Client: What is the target, and where is its site?

Consultant: It is a pentapeptide repeat-containing protein from Corynebacterium, possibly just one domain. The site is mostly loops, with some helical residues.

Client: Here is the target sequence: MYKQTPDTWFQEFAGRDISGKDFSGYDLTGINLEASICRGCSFRGAMLAWAILHNAYMKPVIASSEQLAHCEGFEADASEAVGMSL

And the starting 94-residue minibinder: GRVRPVDLNAPEARRDLRKVLDNLGIDPGSDFRAKARRRSSRTLRFFVRVPIPGTDDENVYRATVRDGRIREVLGFVLDAREFSVPEIRRIPLQ

Modelled complex:
Amino acid sequence: MYKQTPDTWFQEFAGRDISGKDFSGYDLTGINLEASICRGCSFRGAMLAWAILHNAYMKPVIASSEQLAHCEGFEADASEAVGMSL
Amino acid sequence: GRVRPVDLNAPEARRDLRKVLDNLGIDPGSDFRAKARRRSSRTLRFFVRVPIPGTDDENVYRATVRDGRIREVLGFVLDAREFSVPEIRRIPLQ
């Protein structure tokens, strides 16, 4: 298990369409995804602590509920998510 | 709404970061990294990362400063072997 480079933490993606990007294993601490389009993204094994998710389009994504627990603005009721909490 | 990055060299951010580092016991000359965002006209939020000597792990902190006063500091260890699910703790305010 390898830590990703620091360049991936604290990234500013607000309002961007990043659909389908694979962030598996990345350190995304503090990433700003406010109002972004994240449909089809994979966050498997990624660190998402304190990510900003207000108004983000997060259905479907691959992520566990534990990964998303400390994000801002995520709604836990994600009935359509692909790869919801395993 | 809008959460914006902040230049850490701006006077307000410099003063508030100094307070955050003091609360965490972090020497300003040490090997740490910091970033900040403005949350509102009165609120800055700082993110601080400090390598743990002798390991591949880091201490990671988020400090909320409102009106120049630290309101909350959270922290976790970014564990190089299992870093996807943090154990976040409240750090005492000093």

Consultant: All structures and outcomes here are computed, with each effect judged from a predicted interface rather than measured.

Client: The first round is R37->F + E82->F. Binder R37 hydrogen-bonds to the backbone of target F10 and G30, touches F10 and I52, and pairs with E12; binder E82 has no steady partner. What's the binding verdict?

Consultant: Unfavorable: much weaker predicted binding. F37 meets target F10 and Q11, while F82 grazes Y2. Losing arginine's polar bonds may hurt, but neither swap is isolated.

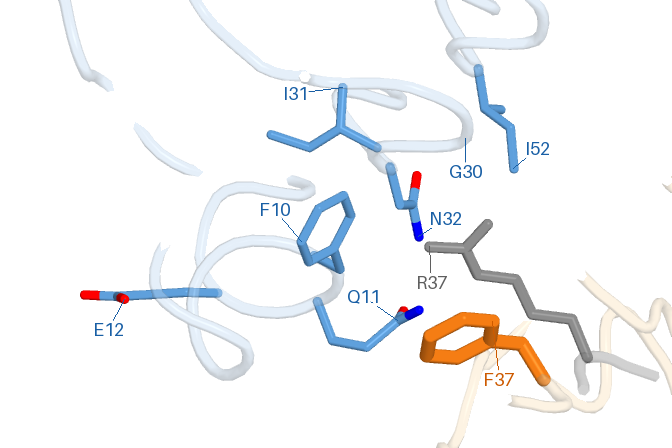
R37->F near target F10, Q11 and E12, with the old side chain gray, the new orange and target residues blue. Throughout, dashed lines are the polar contacts of just the one model drawn; the text goes by what most predictions agree on, which may be fewer bonds.

Client: Binder I88 rests on target W50 and H70. What happens to affinity with I88->L?

Consultant: Predicted affinity falls sharply, and the binder has no reliable placement. Leucine is equally greasy but branches differently, so shape probably matters.

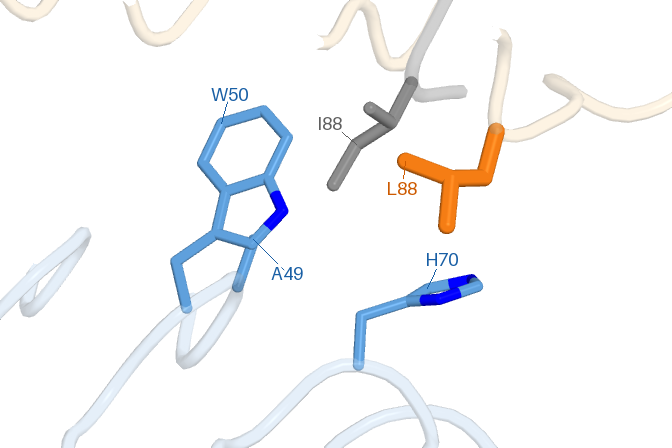
I88->L near target W50 and H70.

Client: Binder P5 touches target E12. Does P5->K improve binding over the parent sequence?

Consultant: No, predicted binding declines steeply. K5 touches target Q11 instead, and binder V3 leaves target I52. Proline's rigidity may hold this loop in place.

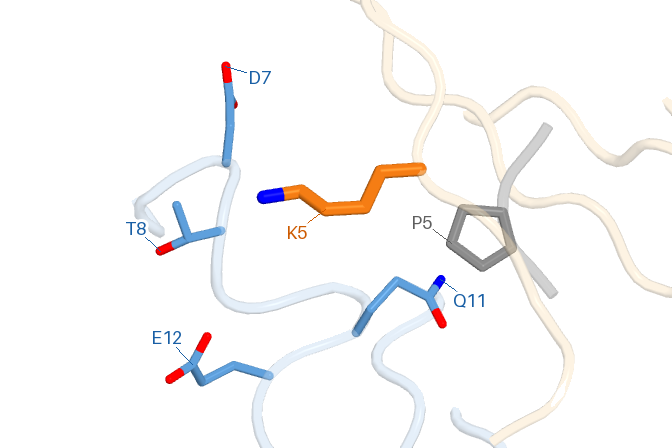
P5->K near target Q11 and E12.

Client: Binder K35 lies against target W9 and F10. What's the verdict on K35->I?

Consultant: Unfavorable: weaker modelled binding. I35 keeps only target F10, and binder R37 loses its bond to that residue's backbone. New backbone bonds to target M1 and Y2 apparently don't compensate.

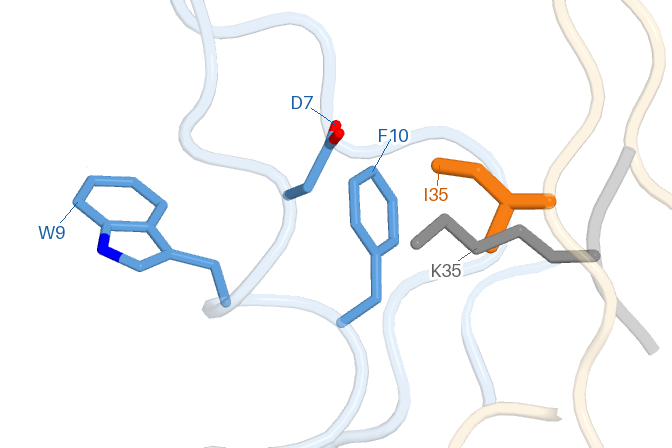
K35->I near target W9 and F10.

Client: Back at binder P5, beside target E12, what does P5->Y do to affinity?

Consultant: Computed affinity drops heavily. Y5 reaches target F10, while binder R37 loses its F10 backbone bond and E12 salt bridge. Again, the loop seems to need proline's shape.

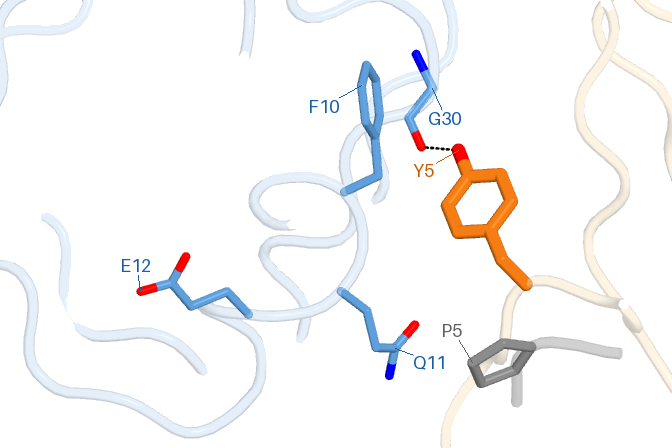
P5->Y near target F10 and E12.

Client: Binder G1 grazes target E34, and binder F83 sits on target G25 and M47. Is G1->N + F83->Y an improvement?

Consultant: No, expected binding declines greatly. N1 has no steady partner, and Y83 moves to target G45. Losing the hydrophobic contact with M47 could matter, though either swap may be responsible.

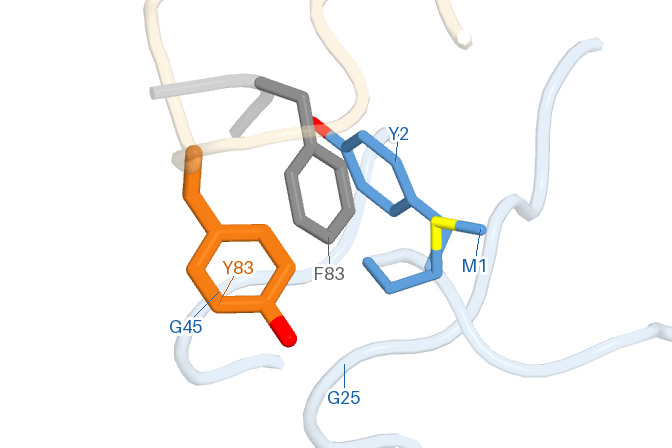
F83->Y near target G25 and G45, with the old binder laid onto the new pose.

Client: Binder F76 covers target M47, A49 and W50, and F83 touches G25 and M47. What's the verdict on F76->A + F83->V?

Consultant: Unfavorable: far weaker predicted binding, with no dependable pose. Removing both rings probably strips too much cover from the target's hydrophobic patch.

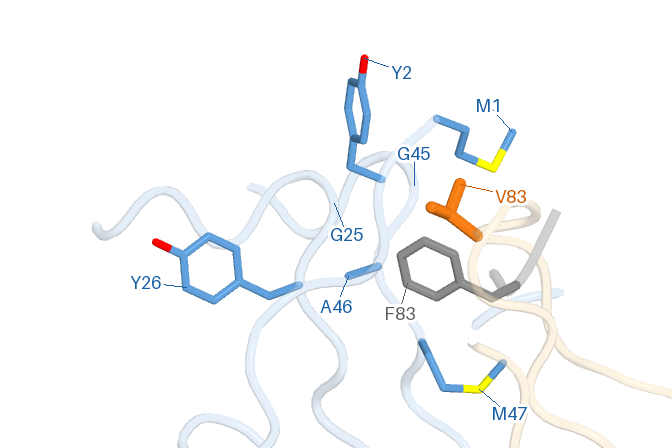
F83->V near target G25 and M47, with the variant laid onto the parent's pose.

Client: Binder R62 touches target W50 and pairs with E72; binder I88 meets target W50 and H70. How does affinity respond to R62->M + I88->Y?

Consultant: It falls sharply in the prediction, and the docking becomes uncertain. Lost charge pairing, tyrosine's bulk or both could explain it.

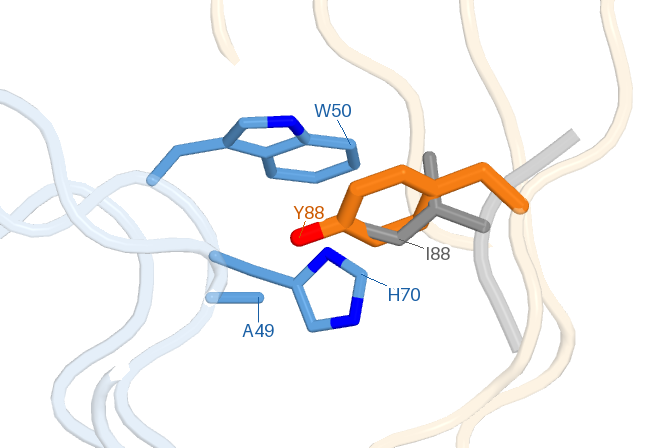
I88->Y near target W50 and H70.

Client: Binder E58 has no steady contact, and binder L74 leans on target W50. Does E58->I + L74->F improve binding?

Consultant: No, modelled binding declines. I58 stays unengaged and F74 still meets target W50, but binder R37 and F47 leave target F10. The larger ring may nudge the sheet, though it isn't tested alone.

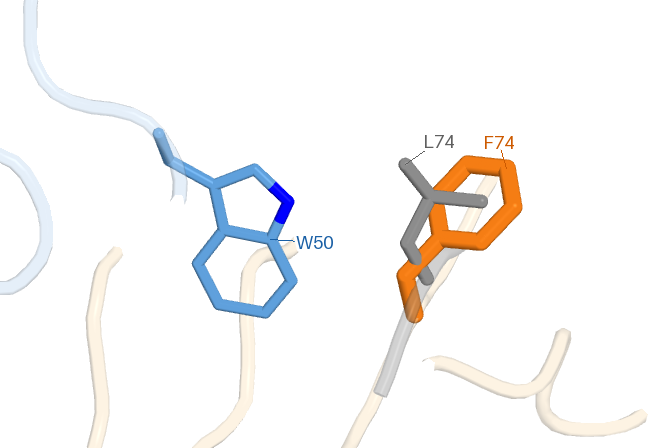
L74->F beside target W50.

Client: Binder R45 forms a salt bridge with target E72, while binder E82 lacks a steady partner. What's the verdict on R45->I + E82->D?

Consultant: Unfavorable: much weaker computed binding. I45 loses contact and D82 only brushes target Y2. The missing salt bridge is one plausible cause, but position 82 may contribute.

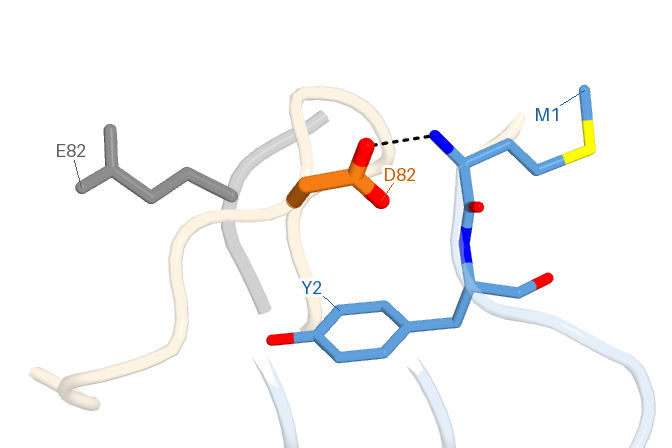
E82->D near target M1 and Y2.

Client: What happens to affinity when I88->N replaces the binder's isoleucine against target W50 and H70?

Consultant: Predicted affinity plunges, leaving no trustworthy pose. A polar amide probably suits these rings poorly, and leucine's result suggests that hydrophobicity alone is insufficient.

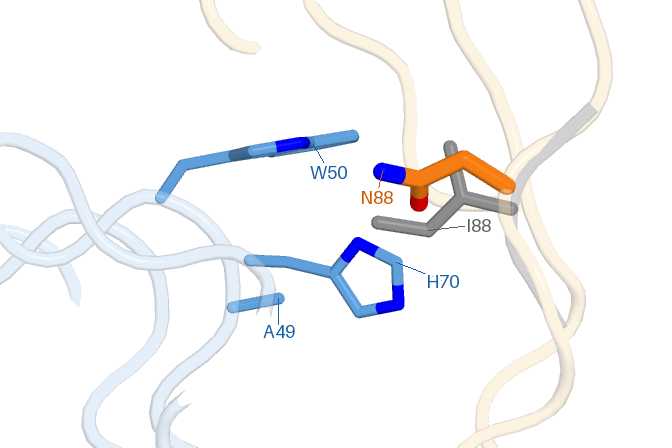
I88->N near target W50 and H70, with the variant laid onto the parent's pose.

Client: Binder G75 grazes target W50, and binder A80 grazes target M1 and Y2. Does G75->S + A80->P bind better?

Consultant: No, predicted binding is on a par, so the parent sequence stays. S75 remains peripheral. Position 80 gains backbone hydrogen bonds with target M1 and Y2, without evident net benefit.

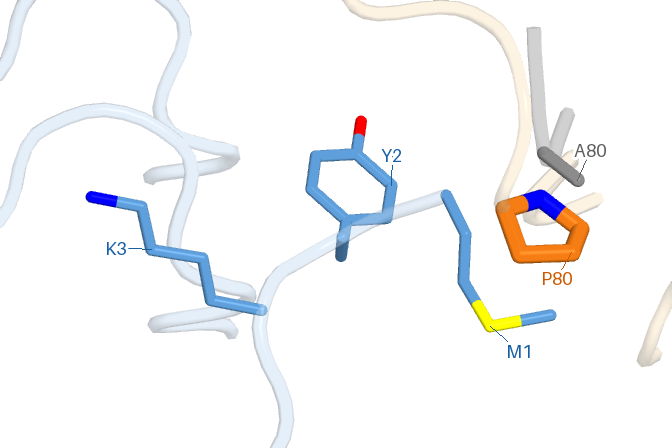
A80->P near target M1 and Y2.

Client: Binder L78 rests against target M47. What's the verdict on L78->M?

Consultant: Favorable: stronger predicted binding, making this the parent sequence. M78 still meets target M47, so the contacts don't explain the gain. A flexible, unbranched hydrophobic chain may simply fit better.

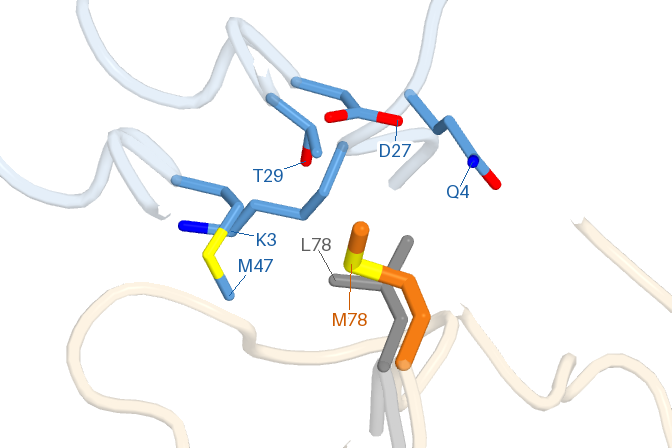
L78->M near target D27 and M47.

Client: With binder M78 now on target M47, what does M78->Q do to affinity?

Consultant: Modelled affinity falls a long way. Q78 touches target Y2 and hydrogen-bonds to D27, but leaves M47. The lengths are similar, so nonpolar character probably matters.

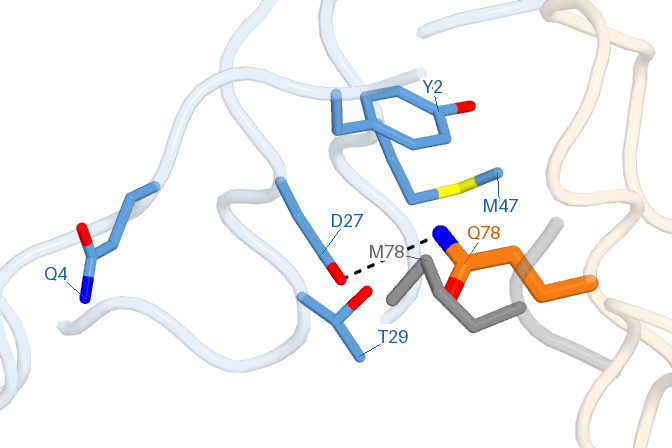
M78->Q near target Y2, D27 and M47.

Client: Binder K35 still touches target W9 and F10. Does K35->V improve on the parent sequence?

Consultant: No, computed binding is about level, and the swap isn't kept. V35 has no steady contact and the pose shifts, bringing binder F47 onto target G30. Such gains may offset the loss; why isoleucine fares worse in the earlier parent is unclear.

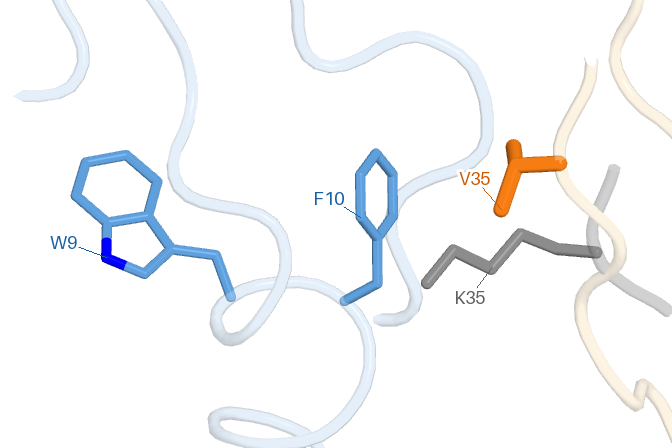
K35->V near target W9 and F10.

Client: Binder R37 engages target F10, E12, G30 and I52, and binder L74 touches target W50. What's the verdict on R37->N + L74->E?

Consultant: Favorable: stronger expected binding, and both swaps enter the parent sequence. N37 only skims the target, while E74 keeps its contact with target W50 and adds a hydrogen bond, plausibly to the indole NH. Binder V3 gains contacts with target N32 and E34. Neither swap earns separate credit, but R37's bonds appear dispensable here.

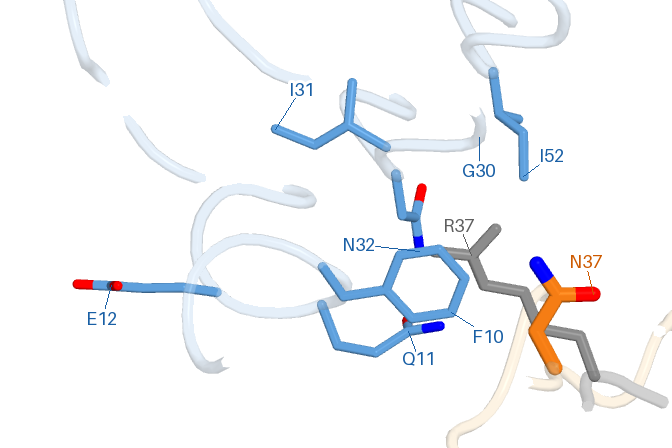
R37->N near target F10, G30 and I52.

Client: Binder F76 covers target M47, A49 and W50, and binder M78 now spans target Y2, D27 and M47. What happens to affinity with F76->H + M78->I?

Consultant: Predicted affinity falls steeply. H76 keeps the same partners, but I78 retains only target Y2, and binder R49 loses a hydrogen bond to target T29. A more polar ring, a shorter branched chain or both may fit poorly.

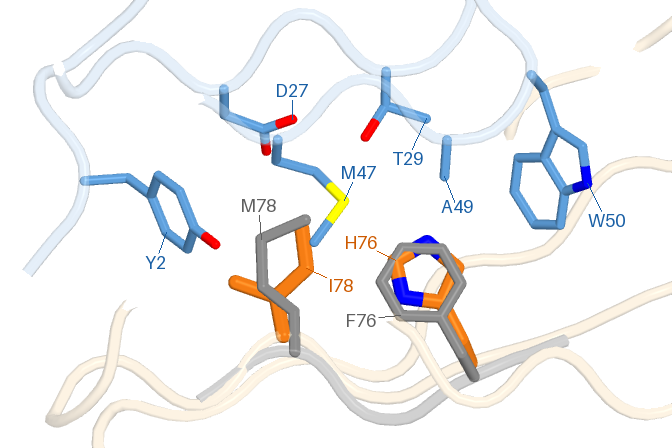
F76->H + M78->I near target Y2, M47 and W50.

Client: Binder E82 just brushes target M1 and Y2. Does E82->I improve binding?

Consultant: No, predicted binding declines greatly, with no credible pose. Such slight contacts don't explain that. Glutamate may support the loop's shape, which could also matter in the earlier paired swaps here.

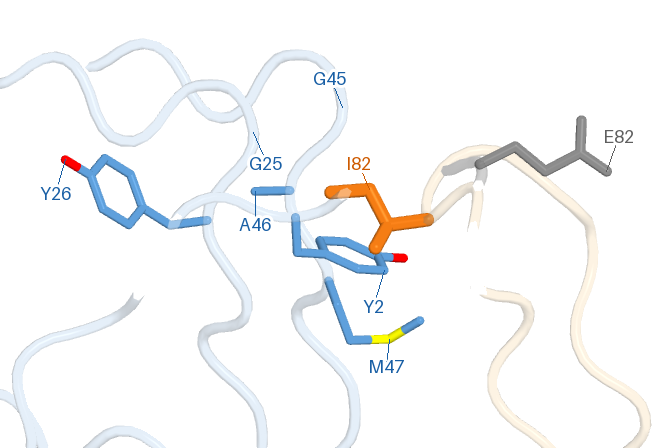
E82->I near target Y2, with the variant laid onto the parent's pose.

Client: Binder P86 sits on target M47. What's the verdict on P86->L?

Consultant: Unfavorable: far weaker modelled binding. L86 loses contact, and binder V85 moves from target E66 to M47. Proline probably sets this loop's path.

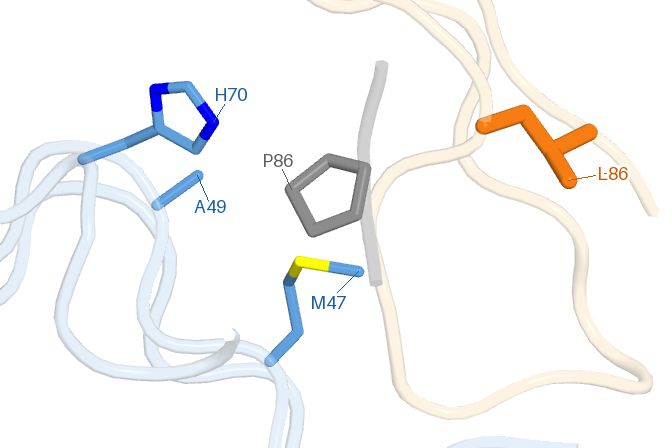
P86->L near target M47 and H70.

Client: Which design comes out best overall?

Consultant: The one carrying L78->M + R37->N + L74->E, with a confidently predicted interface and better predicted binding than the start.

Its sequence is: GRVRPVDLNAPEARRDLRKVLDNLGIDPGSDFRAKANRRSSRTLRFFVRVPIPGTDDENVYRATVRDGRIREVEGFVMDAREFSVPEIRRIPLQ

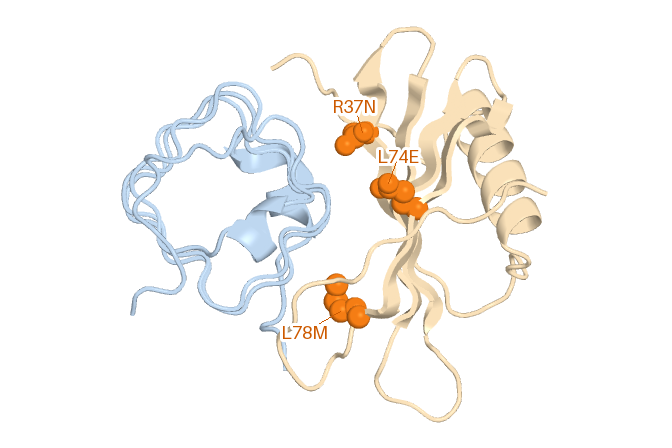
The final complex, with the target pale blue, the binder pale orange and side chains differing from the start as orange spheres.

Client: So what does this target want from a binder?

Consultant: The predictions favor close hydrophobic cover of target M47, A49, W50 and H70. The binder supplies an aromatic ring at F76, a flexible nonpolar chain at M78 and isoleucine's particular shape at I88, with F47 spanning target F10 and W50.

Around that patch, the favored design pairs positive charges with target acids: binder R39 and R45 with E72, R49 with D27, and K35 with D7, although K35 appears less critical. Binder E74 offers target W50 a hydrogen bond, a swap supported only together with N37.

The predictions also favor keeping binder P5, P86 and E82, probably for loop shape, along with F83. They argue against polar replacements at 78 or 88, shrinking both rings at 76 and 83, and assuming that a similar side chain will fit equally well.